User: The target is TrmO, a methyltransferase that modifies tRNA.

Its sequence: MDEVVFKPVGYVKVLNEREAEIIFRPELKDALDGIEEFSHVFVIYFMHKLLGAEIPVKVHPKKDVSLPLVGVLSSRSPLRPNLVGLTVVELIERKGNVLKVAGLDALDGTPVIDIKPYIPEIDSVPNAVTPAFLRCTEKDNQINFENKNEKIKL

The starting 90-residue minibinder: MDGLEYWFDKWENTLDEYLEPDPNIPNEHEAYVALYYDAAKLYRFLKGVYREKKKEGNLSEEDEEEVEEMLEYIKEKKKEAKKKIKELKQ

What site does the binder cover?

Expert: The site combines the target's hydrophobic Met47, Leu50, Pro78, Leu79 and Leu107 with charged residues, including Lys49, Lys62, Lys63, Arg76 and Asp105. The binder's helix 2 lies across it, flanked by helices 1 and 3. All structures here are modelled, and every effect on binding is predicted rather than measured.

User: After K41E, how well does this binder bind?

Expert: Probably better than before, by prediction, so this mutant becomes the working design. In helix 2, the binder's Lys41 lies against the target's Arg76 and hydrogen-bonds to its backbone. Glu41 stays against that arginine and forms a salt bridge instead. Replacing like charges with opposite ones likely explains the gain.

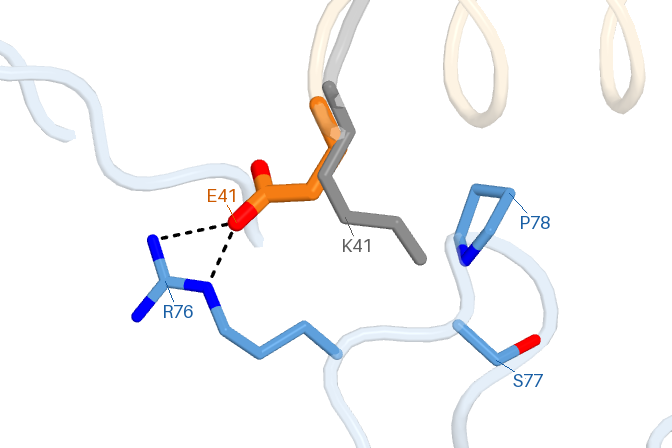
K41E near the target's Arg76 and Pro78, with the old side chain gray, the new one orange and target residues blue. Only one of the repeated predictions is pictured each time, with dashes for its possible hydrogen bonds; only those that persist from model to model count as bonds in the text.

User: Does R44E retain, exceed or fall short of the working design's binding?

Expert: It is predicted to fall short. Arg44, in binder helix 2, rests on the target's Thr87 and pairs with its Asp105. Glu44 makes no lasting contact, presumably because one acid repels the other. Arg44 stays.

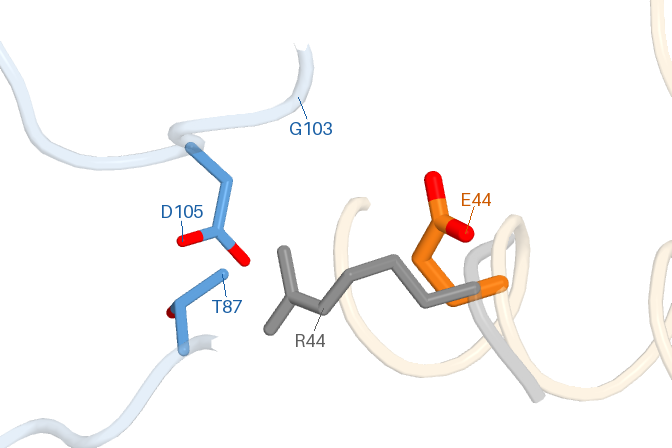
R44E with the target's Thr87, Gly103 and Asp105.

User: Does R44Y give better affinity than the working design has?

Expert: No, far poorer predicted affinity. The tyrosine touches the target's Gly103 and Asp105 but cannot form a salt bridge. Both replacements lose that bridge, suggesting that positive charge matters here, though the contacts don't explain why tyrosine costs so much.

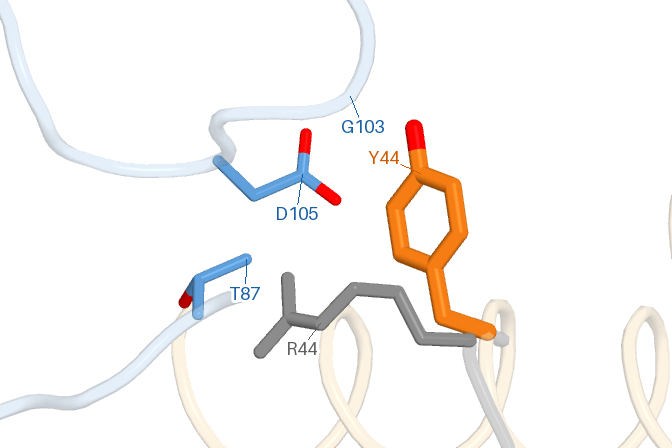
R44Y with the target's Thr87, Gly103 and Asp105.

User: How well does it bind after K78R?

Expert: Probably about as well, by prediction, so Lys78 stays. This lysine in binder helix 3 forms a salt bridge with the target's Asp105, which arginine only grazes. That bridge appears more dispensable than the one from the binder's Arg44.

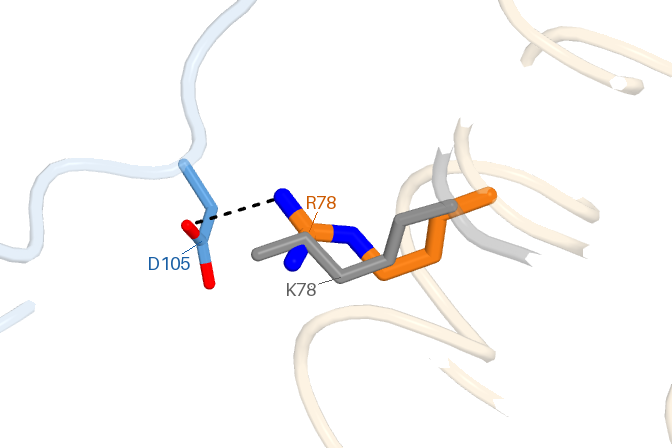
K78R beside the target's Asp105.

User: Does Y18Q with E41D retain, exceed or fall short of the working design's binding?

Expert: It is predicted to retain it, and neither swap is kept. In binder helix 1, Gln18 preserves tyrosine's backbone hydrogen bond to the target's Lys63 and adds a bond to the neighboring Lys62 backbone. The binder's Asp41 still pairs with the target's Arg76. The binder shifts, and its Asp38 loses a salt bridge to the target's Lys63, so gains and losses may cancel.

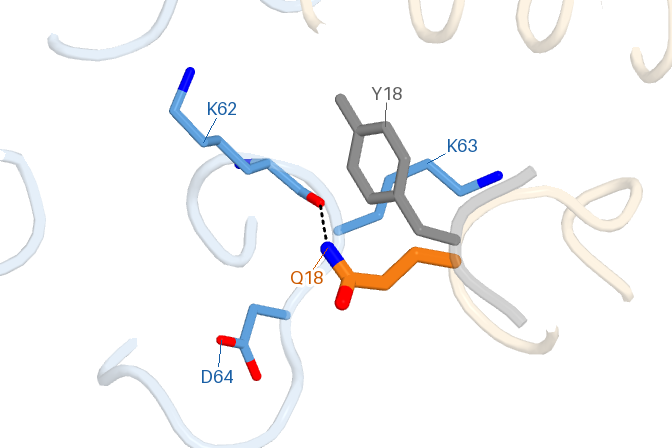
Y18Q with the target's Lys62, Lys63 and Asp64.

User: Does E41L improve affinity?

Expert: No, computed affinity is poorer, so Glu41 stays. Leucine still lies against the target's Arg76 but offers no opposite charge. This suggests that glutamate contributes more than packing and the removal of a repelling lysine.

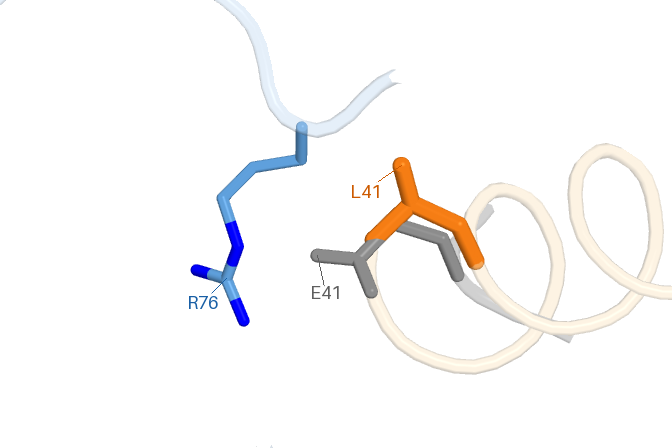
E41L beside the target's Arg76.

User: After H29L, how well does it bind?

Expert: About as well as before is the prediction, and the swap is set aside. His29, early in binder helix 2, leans on the target's Lys49, while leucine has no steady partner. The binder's Lys89 now touches that lysine, perhaps compensating.

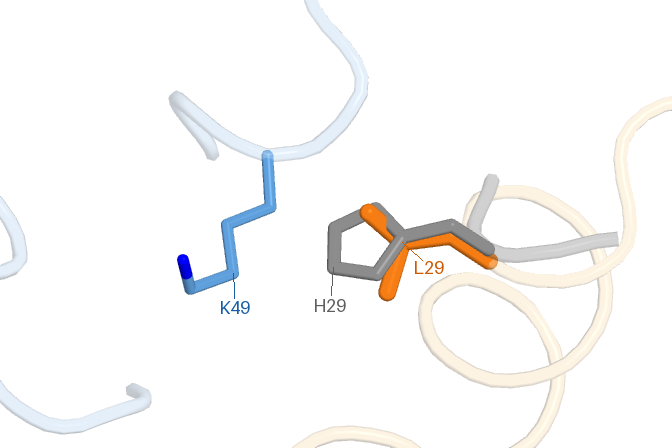
H29L near the target's Lys49.

User: Does V33Q with D38S match, exceed or fall short of the working design?

Expert: Its predicted binding falls far short, and both swaps are dropped. In binder helix 2, Val33 nestles against the target's Lys49, Leu50 and Leu107, while Asp38 pairs with the target's Lys63 and touches its Pro78. The mutant cannot be placed reliably, so its contacts are unknown. A polar glutamine may suit the hydrophobic patch poorly, and serine lacks aspartate's charge, but neither swap can be blamed alone.

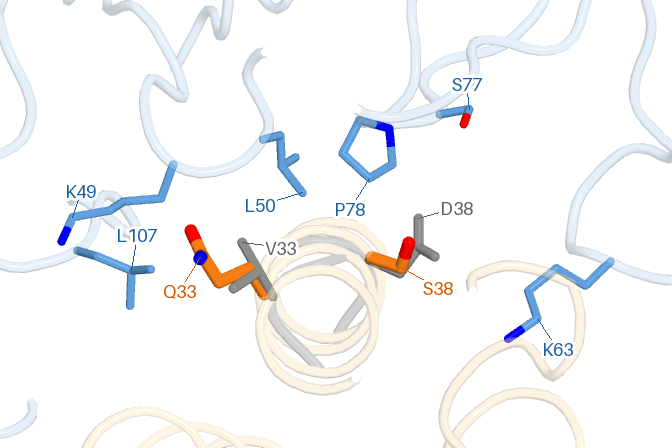
V33Q and D38S with the target's Lys49, Leu50, Lys63, Pro78 and Leu107.

User: Do Y6F and Y18A together give better affinity?

Expert: No, about equal predicted affinity, so neither is kept. In binder helix 1, Phe6 loses tyrosine's contact with the target's Lys62 and hydrogen bond to its Asp64. The binder's Ala18 lets go of the target's Lys63 and only brushes its Lys62. The binder also shifts, and these helix 1 contacts seem expendable.

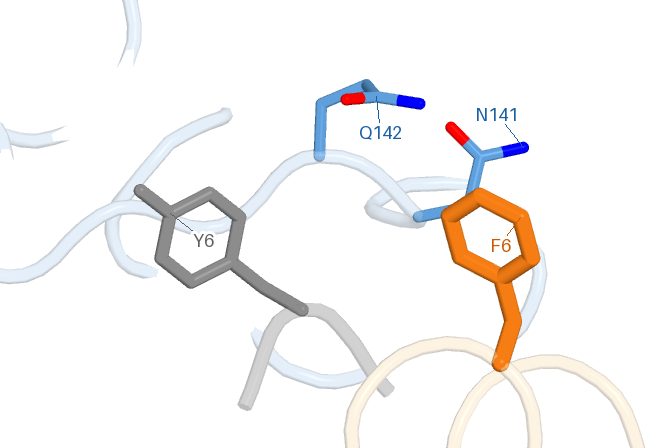
Y6F with the target's Asn141 and Gln142, the old binder overlaid on the new pose.

User: How well does it bind with L35D?

Expert: Probably about as well, according to the predictions, so Leu35 stays. This leucine in binder helix 2 hardly reaches the target's Lys63, whereas aspartate forms a salt bridge with it. The cost of stripping water from both charges may offset their attraction.

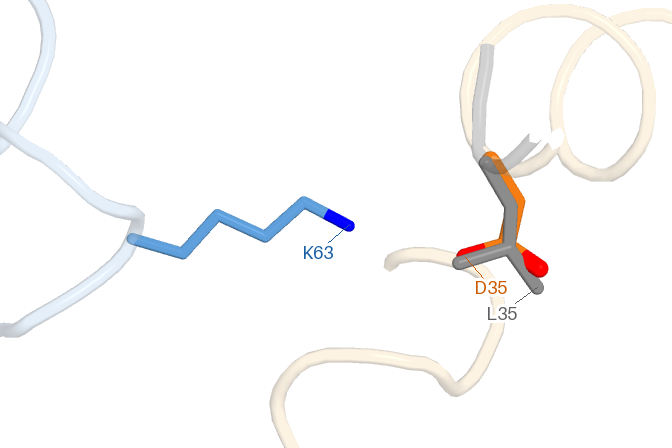
L35D beside the target's Lys63.

User: Does A34M with E41D retain, exceed or fall short of the working design's binding?

Expert: It is computed to fall short, and neither swap is kept. Ala34, in binder helix 2, sits on the target's Leu79. Methionine also reaches the adjacent Pro78, but the binder's Ile25 loses its hold on that leucine. The binder's Asp41 keeps the bridge to the target's Arg76 without glutamate's packing. Since E41D is tolerated alongside Y18Q, methionine's bulk is a plausible cause, though no mutant isolates it.

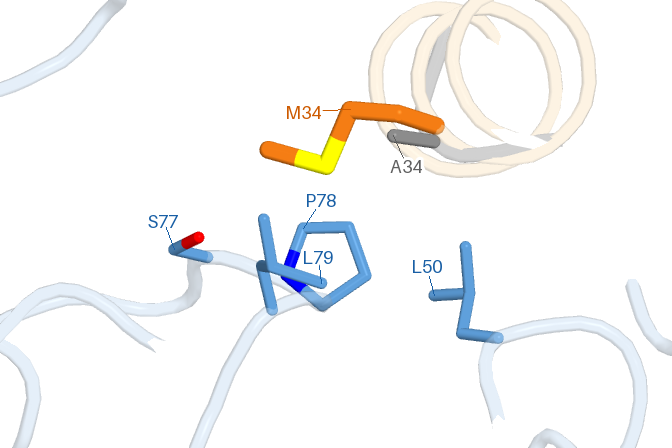
A34M with the target's Leu50, Pro78 and Leu79.

User: Does L35A give better affinity?

Expert: No, expected affinity is about equal, and the working design stands. Alanine gives up leucine's faint contact with the target's Lys63. With aspartate also tolerated, binder position 35 seems to contribute little.

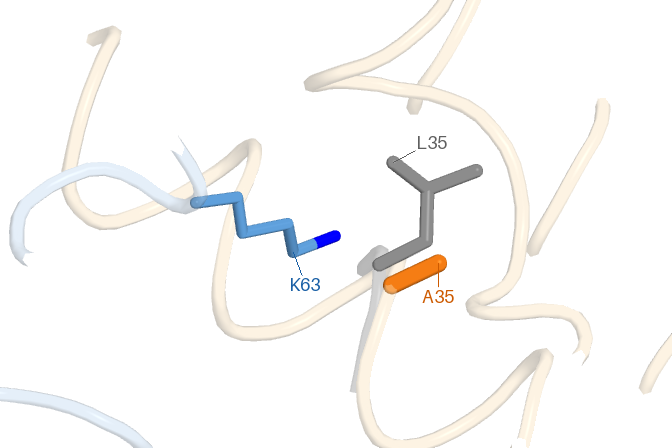
L35A near the target's Lys63.

User: After K89E, how well does it bind?

Expert: It is predicted to bind better, so K89E joins K41E in the working design. Lys89, at the end of binder helix 3, has no stable target contact. Glutamate settles against the target's Lys49 in a salt bridge, while the binder's His29 loses touch with that lysine. Charge matching again seems the likely reason.

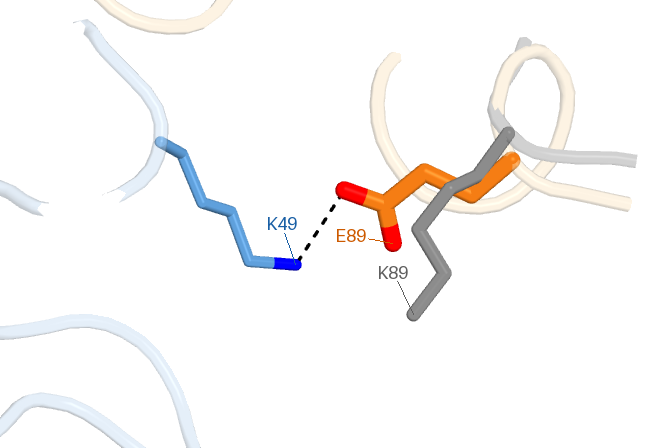
K89E beside the target's Lys49.

User: Does F8N retain, exceed or fall short of that binding?

Expert: It retains it in the predictions and is not carried forward. Neither phenylalanine nor asparagine at this position in binder helix 1 touches the target consistently, which fits the unchanged outcome.

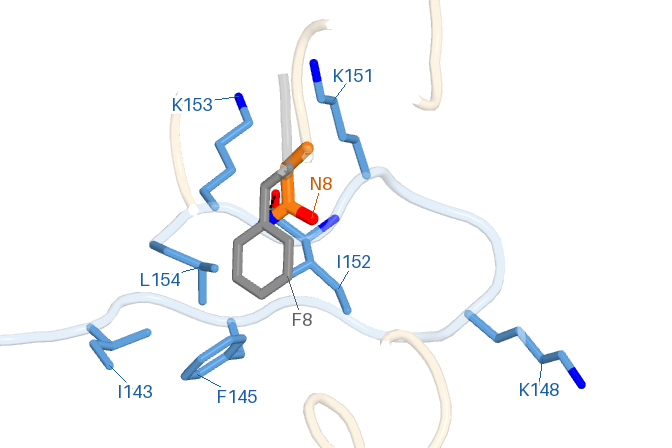
F8N with target residues including Ile143, Phe145 and Ile152.

User: Does Y18M give better affinity than the working design has?

Expert: Yes, better predicted affinity, and the swap is kept. The binder's Met18 preserves the backbone hydrogen bond to the target's Lys63 but moves its packing from there to the neighboring Asp64. The binder's Lys10 gains a hydrogen bond to the target's Ser66, and binder Leu42 meets target Lys62, although binder Asp38 loses its salt bridge. The flexible methionine may let this target loop fit better. Glutamine and alanine bring no gain here, but each comes with another swap.

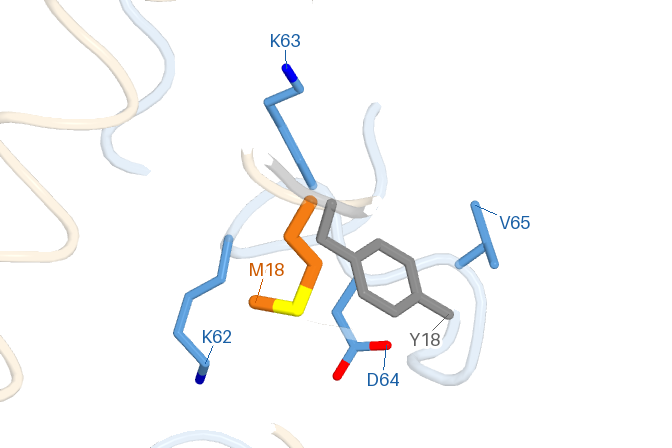
Y18M with the target's Lys62, Lys63, Asp64 and Val65.

User: After E30I and F45E, how well does it bind?

Expert: Probably better, by prediction, and both helix 2 swaps enter the working design. The binder's Ile30 touches the target's Ala53 as glutamate does, but offers a nonpolar partner for its methyl group. The binder's Glu45 keeps phenylalanine's contact with the target's Lys62 and adds a salt bridge. Either swap could account for the gain, which comes despite losses such as the backbone hydrogen bond from the binder's Met18.

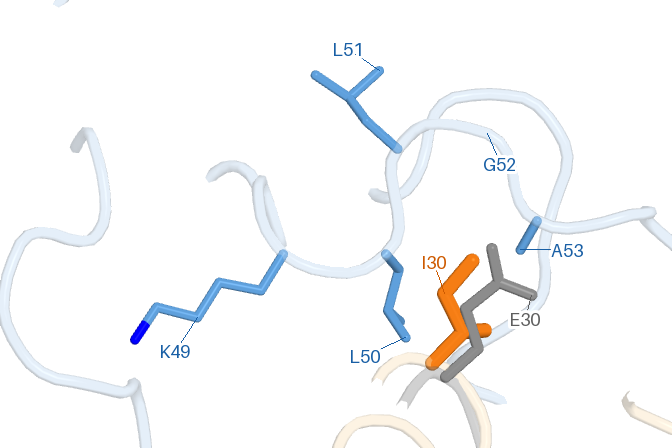
E30I with the target's stretch from Lys49 to Ala53.

User: Which design is best overall, and what does this target want?

Expert: The design with Y18M, E30I, K41E, F45E and K89E is predicted to bind far better than the start, and its interface is modelled with confidence.

Its sequence: MDGLEYWFDKWENTLDEMLEPDPNIPNEHIAYVALYYDAAELYRELKGVYREKKKEGNLSEEDEEEVEEMLEYIKEKKKEAKKKIKELEQ

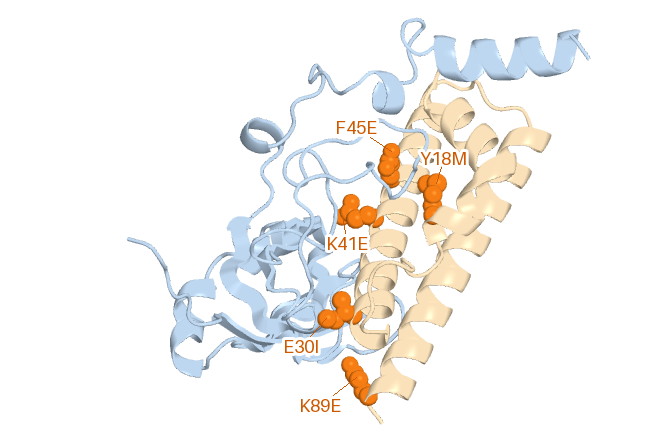
The whole final complex, with the target pale blue, the binder pale orange and side chains that differ from the start as orange spheres.

The predictions favor acidic binder residues facing the target's basic ones: Glu41 against Arg76, Glu89 against Lys49 and possibly Glu45 against Lys62. They also favor arginine at binder position 44, facing the target's Asp105, and methionine at 18. In the modelled complex, the binder's Val33, Ala34, Tyr36 and Tyr37 cover the hydrophobic patch, suggesting compact nonpolar side chains at 33 and 34 and aromatic ones at 36 and 37, though those tyrosines are never varied.

The predictions disfavor lysine or leucine at 41, glutamate or tyrosine at 44, and the pairs V33Q with D38S and A34M with E41D. The swaps at 8, 29, 35 and 78 change little, and position 35 shows that an added salt bridge need not improve predicted binding.